Nanobody design against MORN repeat containing 2

The binder covers a surface made mostly of beta strands on MORN repeat containing 2, a protein from jawed vertebrates. Glycines there lie among hydrophobic, polar and charged side chains. All structures and binding outcomes described here come from computation, with no affinity measurements behind them.

Target sequence: NQVAVCAELLFLSLQATELAAQGESQSSENLSSTPVSTPEVFKINFIFPNGDKYDGDCTRTSSGIFERNGIGIHTTPNGIVYTGSWKDDKMNGFGRLEHFSGAVYEGNFKDNMFHGLGTYTFPTGAKYTGNFNENRVEGEGQYTDIHGLEWCGNFHFTAAPGLRLKLHM

Starting nanobody: QVQLQESGGGLVQAGGSLRLSCAASGNISSFLIVGWYRQAPGKEREFVAGILSSGTYYADSVKGRFTISRDNAKNTVYLQMNSLKPEDTAVYYCAASDRSRPRFYWGQGTQVTVSS

Modelled complex:
Amino acid sequence: NQVAVCAELLFLSLQATELAAQGESQSSENLSSTPVSTPEVFKINFIFPNGDKYDGDCTRTSSGIFERNGIGIHTTPNGIVYTGSWKDDKMNGFGRLEHFSGAVYEGNFKDNMFHGLGTYTFPTGAKYTGNFNENRVEGEGQYTDIHGLEWCGNFHFTAAPGLRLKLHM
Amino acid sequence: QVQLQESGGGLVQAGGSLRLSCAASGNISSFLIVGWYRQAPGKEREFVAGILSSGTYYADSVKGRFTISRDNAKNTVYLQMNSLKPEDTAVYYCAASDRSRPRFYWGQGTQVTVSS
Repeated sequence: NQVAVCAELLFLSLQATELAAQGESQSSENLSSTPVSTPEVFKINFIFPNGDKYDGDCTRTSSGIFERNGIGIHTTPNGIVYTGSWKDDKMNGFGRLEHFSGAVYEGNFKDNMFHGLGTYTFPTGAKYTGNFNENRVEGEGQYTDIHGLEWCGNFHFTAAPGLRLKLHM
Repeated sequence: QVQLQESGGGLVQAGGSLRLSCAASGNISSFLIVGWYRQAPGKEREFVAGILSSGTYYADSVKGRFTISRDNAKNTVYLQMNSLKPEDTAVYYCAASDRSRPRFYWGQGTQVTVSS
């Protein structure tokens, strides 16, 4: 279980990074210079050259480049979906990241990475709830296996030393 | 069709508290994401607090001071704001994402002003 948990978390975090890289390359659309006052939020429905789609809030920078800012959905052709908050063209705040395998992360994001409190649901239905730092699992957390048994302990990037079974009494 | 209406904003001194409410005209149980955002003058809108199926989530700047909650029977989302600081001054917006369709709803906003 510890190996499977670590491998799955690493896999999903690499996909979060990959999604951010794809979005970054698409910010150079043809727009005129604008005033430097309060940026206005507008809704956009955009299809990236690689087939990714974004439906949500955007703002335009002072140089005329638009960035995802607010709340929106970003979808890849192979079925990876992020629904949540965006800041400065990065996943930031909170959201839900779904992978086509059935894996799901729900929780805090900071600059395209899992950060803070989050719940990772494995394709099997097992869950981990705890703290993330730059896509890595750290600190106190709870793992719920496929049978509903809860295991508590301190978790670290590749393994969770000292796991304890949490009994529902 | 879904409408969100914020209330509870106002002027408060630093260290004080306010409770914001967001009343929904639609079926709030159908929302995938419900949250509070804020926008200070000259700044971009930023995430404050949110509710997902797995629990509640907060921006680092408000952890321990703000609490988001939901009352499904009243179709209302709350933001309890304690230990307010001048930098919390902003227009606060309620937002929700519809589970049945990829659609986002924003409220009109409520002004919160924290004076030193």

Residues are numbered sequentially along each chain, not by an antibody scheme. Substitutions are always in the binder, and each variant is built on, and compared with, the best design so far.

1. V34M/S54G underperforms by a wide margin in silico. Binder V34 in CDR1 only grazes target F94, whereas S54 in CDR2 hydrogen-bonds to target E106 through both backbone and side chain and rests against T119. Glycine removes the hydroxyl, a plausible cost, but the variant has no reliable pose and the two effects cannot be separated.

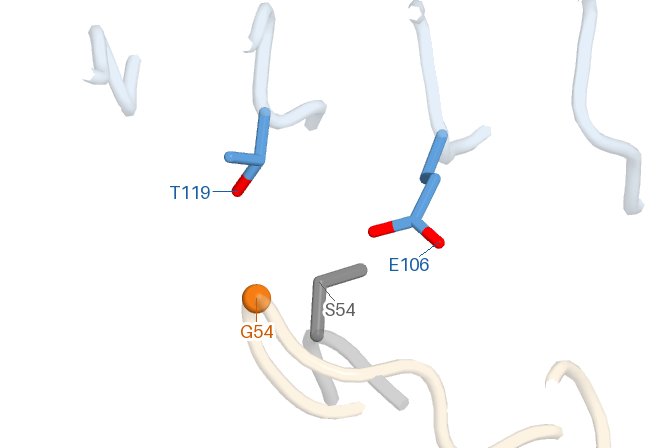
S54G beside target E106 and T119, with the old side chain gray, the new one orange and target residues blue. Dashes in these pictures mark polar contacts in a single prediction; the text goes by what most predictions agree on, which may be fewer bonds.

2. Y57H comes out far behind in the prediction. This CDR2 tyrosine lies across target F94, E106, G107, N108 and L117 and hydrogen-bonds to the E106 backbone. No dependable pose emerges with histidine, whose smaller, more polar ring probably cannot cover the same patch.

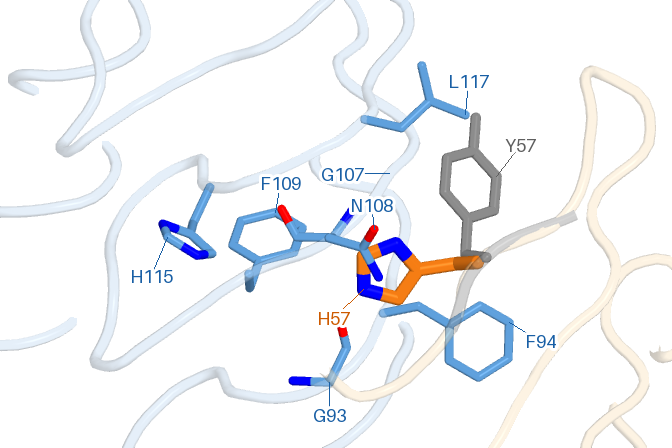
Y57H laid onto the earlier pose, near target F94, G107, N108 and L117.

3. V34I makes little difference to the prediction and is not kept. Isoleucine, like valine, just brushes target F94. Elsewhere, binder Y37 gains packing on F94 while binder R99 approaches the like-charged target R96, changes that may offset each other.

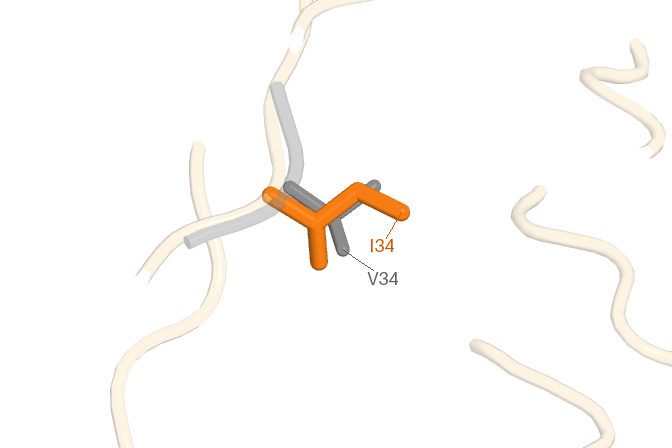
V34I, with no target residue close enough to be drawn.

4. L52F/S53G strongly underperforms in silico. In CDR2, L52 sits against target F94, G95 and E106, and S53 hydrogen-bonds to E106. Phenylalanine may crowd the site and glycine lacks the hydroxyl, but with no trustworthy pose, either could be responsible.

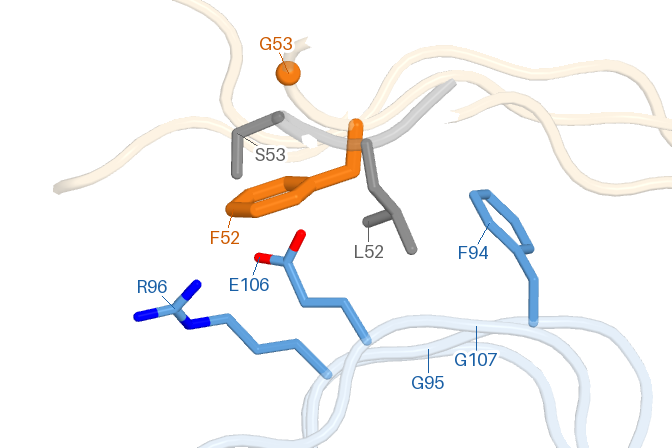
L52F/S53G laid onto the earlier pose, near target F94, G95, R96 and E106.

5. With G50A, the design comes out behind in the prediction. This CDR2 glycine makes only glancing contact with target F94, and the variant cannot be placed with confidence. There may be no room for a methyl group, or the backbone may need glycine's flexibility.

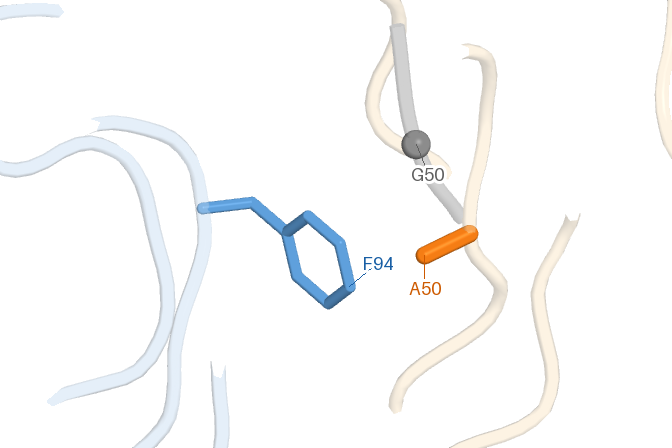
G50A next to target F94.

6. L32Y/Y57N falls far behind in the prediction and yields no credible pose. Binder L32 in CDR1 rests on target T83 and R96, where tyrosine adds bulk. Asparagine strips the ring from position 57, which could explain the loss in light of variant 2, though L32Y may contribute.

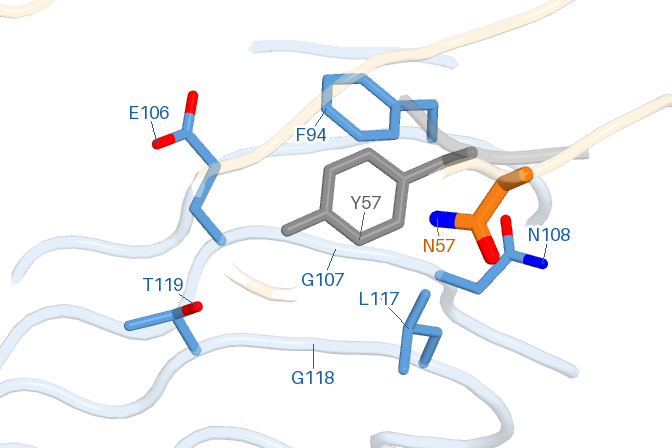
Y57N near target F94, E106, N108 and L117.

7. Y57F/P102A underperforms in silico, and its pose is uncertain. Phenylalanine keeps the ring but lacks the hydroxyl that presumably bonds to the target E106 backbone. Alanine replaces a CDR3 proline that leans on target I73 and stiffens the loop. Either change might matter.

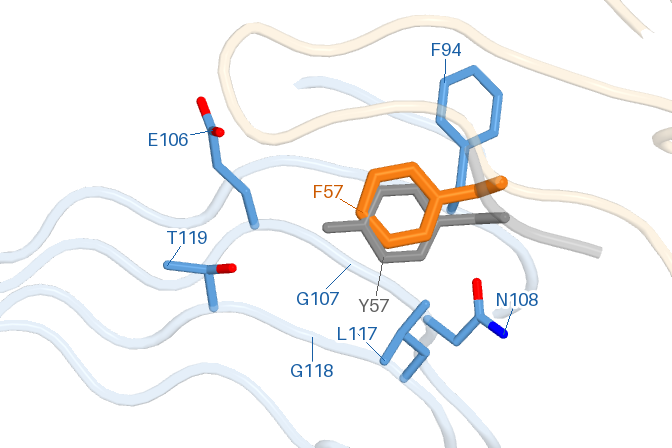
Y57F near target F94, E106, N108 and L117.

8. The prediction puts V34M/F104W behind. Binder F104 in CDR3 covers target I71, G72, I73 and T83, and tryptophan may be too large for that spot. No reliable pose is available to check this, and methionine at the barely contacting position 34 could share the blame.

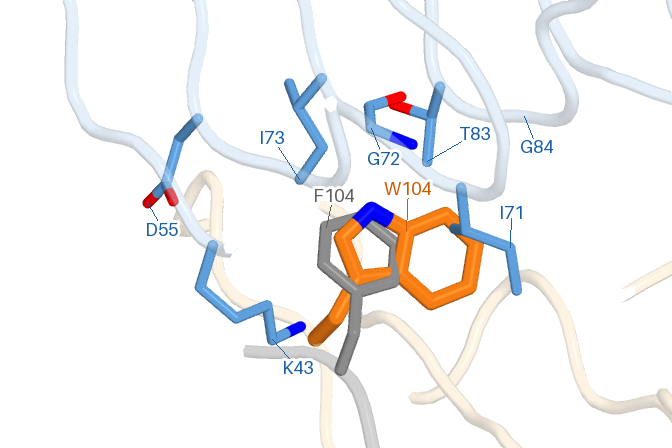
F104W near target I71, G72, I73 and T83.

9. G50W/T56K underperforms in silico. The original CDR2 residues only skim the target, G50 at F94 and T56 at L117, and the variant has no convincing pose. Trouble accommodating tryptophan would agree with the result for alanine at position 50, but the lysine is not tested separately.

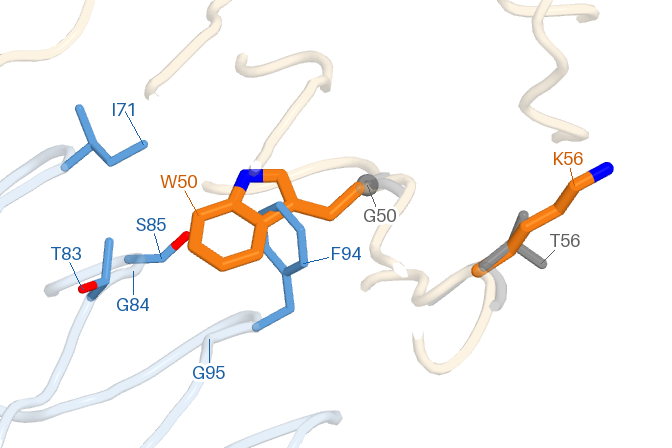
G50W/T56K laid onto the earlier pose, near target T83, S85 and F94.

10. G35A/S53D comes out ahead in the prediction and becomes the best design so far. Alanine in CDR1 turns a marginal contact with target F94 into real packing. Aspartate trades the serine's hydrogen bond to target E106 for a nearby like charge, normally a penalty. The packing may outweigh that cost, but neither substitution is isolated.

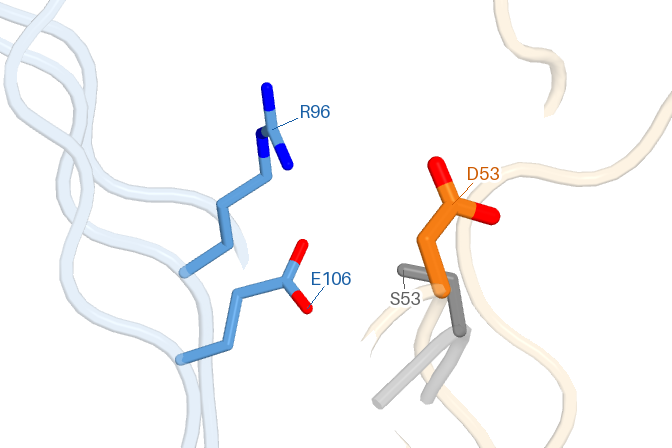
S53D near target R96 and E106.

11. S54G by itself underperforms heavily in silico, leaving no dependable pose. Removing the hydroxyl that bonds to target E106, and loosening the CDR2 backbone, probably undermines this anchor. The same substitution could be enough to account for variant 1.

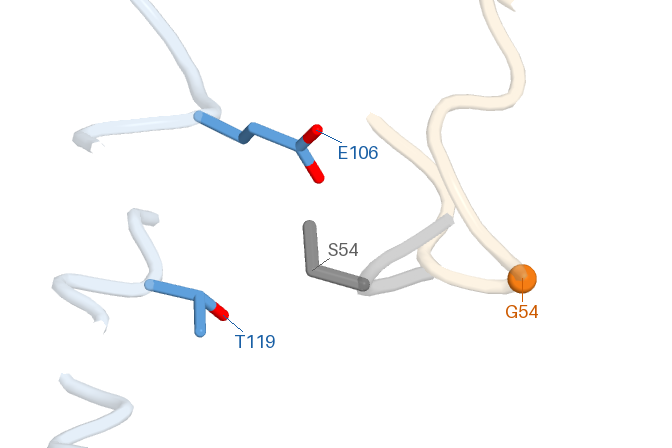
S54G laid onto the earlier pose, beside target E106 and T119.

12. L32V comes out behind in the prediction. The shorter valine loses target T83 and hardly reaches R96. Binder D53 gains a salt bridge to R96, but binder R99 also nears that positive charge, and the binder loses F47 packing on G93, S54 packing on E106 and the Y58 backbone bond to N108. Leucine's reach seems to help seat the wider interface.

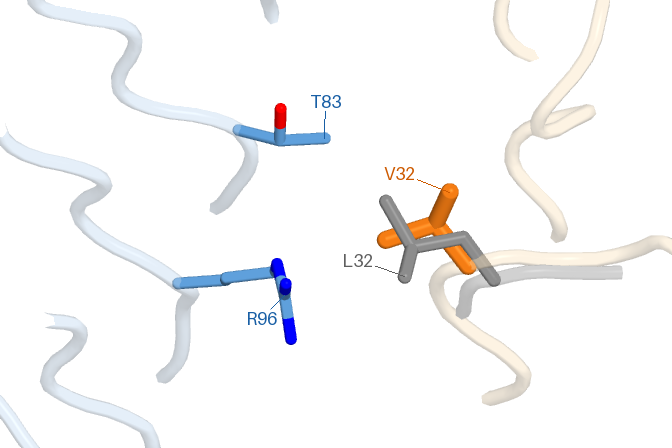
L32V beside target T83 and R96.

13. For L32I/Y57F, the prediction is a steep drop, with no reliable pose. Binder Y57 now hydrogen-bonds to target T119 as well as the E106 backbone, and phenylalanine has no hydroxyl to offer. Isoleucine, branched near the backbone like valine, may also fit poorly against target T83 and R96.

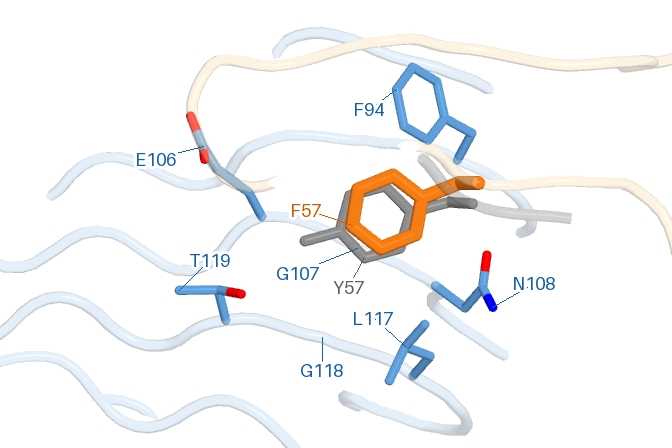
Y57F near target F94, E106, L117 and T119.

14. P102R outperforms the best design so far in silico and is carried forward. Arginine keeps the proline's contact with target I73 and extends to V81. Its long aliphatic stem can lie on hydrophobic residues while the charged tip stays exposed, which may explain the gain.

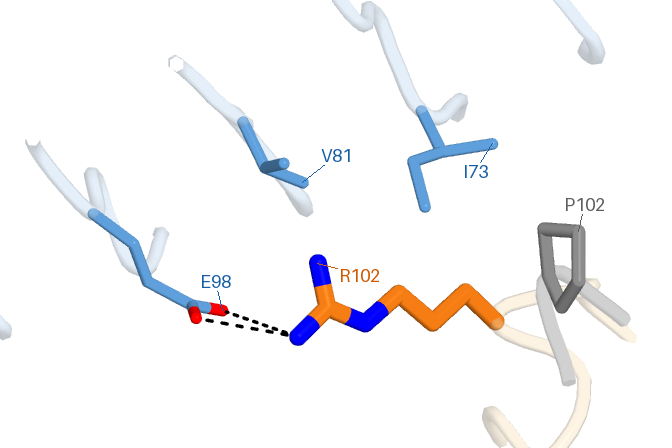
P102R near target I73, V81 and E98.

15. S54Y/A95L ends up behind in the prediction. Tyrosine keeps the backbone bond to target E106 and reaches K127, but loses the side-chain bond. Leucine in CDR3 adds packing on target I71, and binder D53 pairs with R96. However, binder A35 leaves F94 and F47 leaves G93. These losses apparently outweigh the additions, even with binder E44 moving away from the like-charged D88.

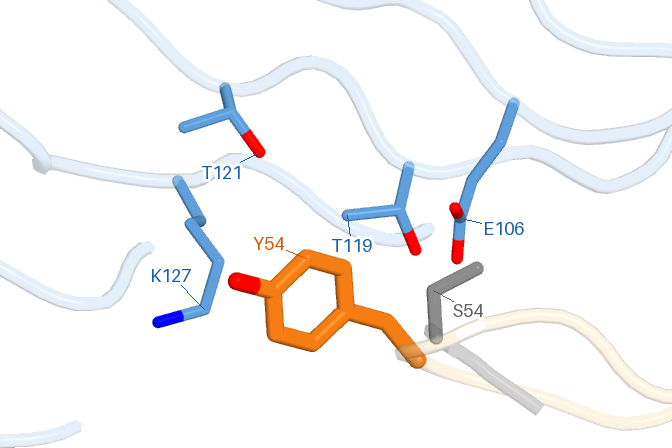
S54Y near target E106, T119 and K127.

16. V34I, now in a design carrying G35A/S53D/P102R, outperforms in silico and is kept. Either side chain barely meets target F94, so the contacts do not explain the gain. The contrast with variant 3 suggests that the effect depends on the surrounding sequence.

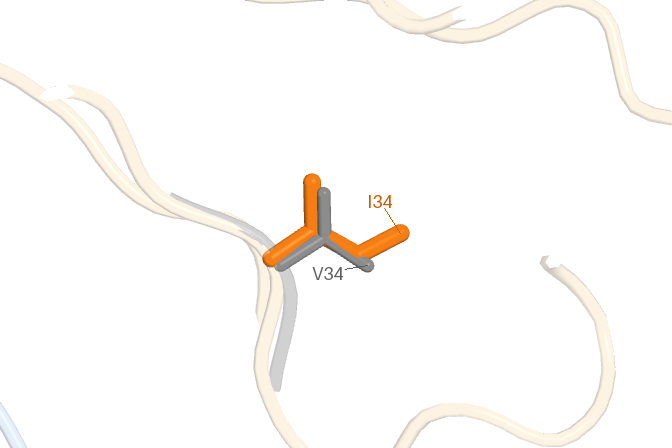
V34I, with no target residue near enough to appear.

17. I33F/A35G comes out ahead in the prediction and is kept. Phenylalanine in CDR1 retains isoleucine's contacts with target T83 and F94 and adds I71 and G84, while restoring glycine gives up position 35's packing on F94. The broader ring probably compensates, perhaps helped by the vacated space, though the two changes are only tested together.

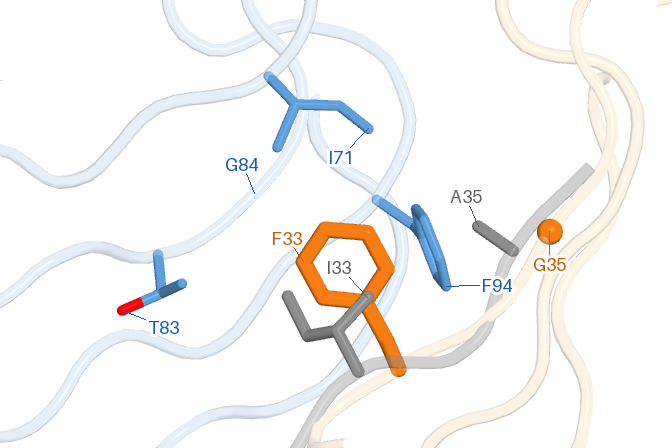
I33F/A35G near target I71, T83, G84 and F94.

The best design overall is variant 17, which differs from the start by I33F/V34I/S53D/P102R. It far outperforms the starting nanobody in silico, and its interface is predicted with confidence.

Final nanobody: QVQLQESGGGLVQAGGSLRLSCAASGNISSFLFIGWYRQAPGKEREFVAGILDSGTYYADSVKGRFTISRDNAKNTVYLQMNSLKPEDTAVYYCAASDRSRRRFYWGQGTQVTVSS

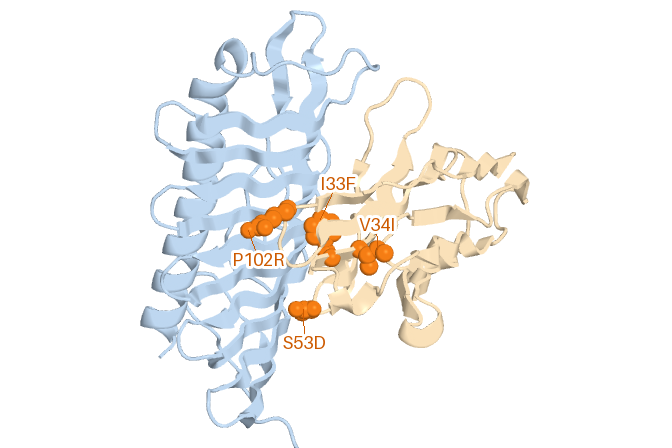
The final complex, with the target pale blue, the binder pale orange and side chains that differ from the start shown as orange spheres.

The predictions favor a binder that covers the target's strands with hydrophobic and aromatic side chains. Target F94 is a hub for binder F33, F47, L52 and Y57, while target I71 meets F33, Y37, F104 and W106. Flat rings suit this surface because its glycines leave the backbone exposed. Leucine is the preferred residue tried at binder position 32, against target T83 and R96.

Hydrogen bonds anchor that packing. The predictions favor serine at binder position 54 for target E106, and tyrosine at 57 for the E106 backbone and T119. Binder Y37, Y58, D60 and W106 bond to target S85, N108, H115 and D57, respectively. In CDR3, arginine is favored over proline at 102, although in the final model it is neighboring R101 that lies on target I73 and forms a salt bridge with E98.

The changes to avoid, by these predictions, are removing the serine at 54, replacing the tyrosine at 57, shortening the leucine at 32 and adding a side chain at 50. Extra bulk at 52 or 104 is suspect too, though it is tried only alongside other substitutions.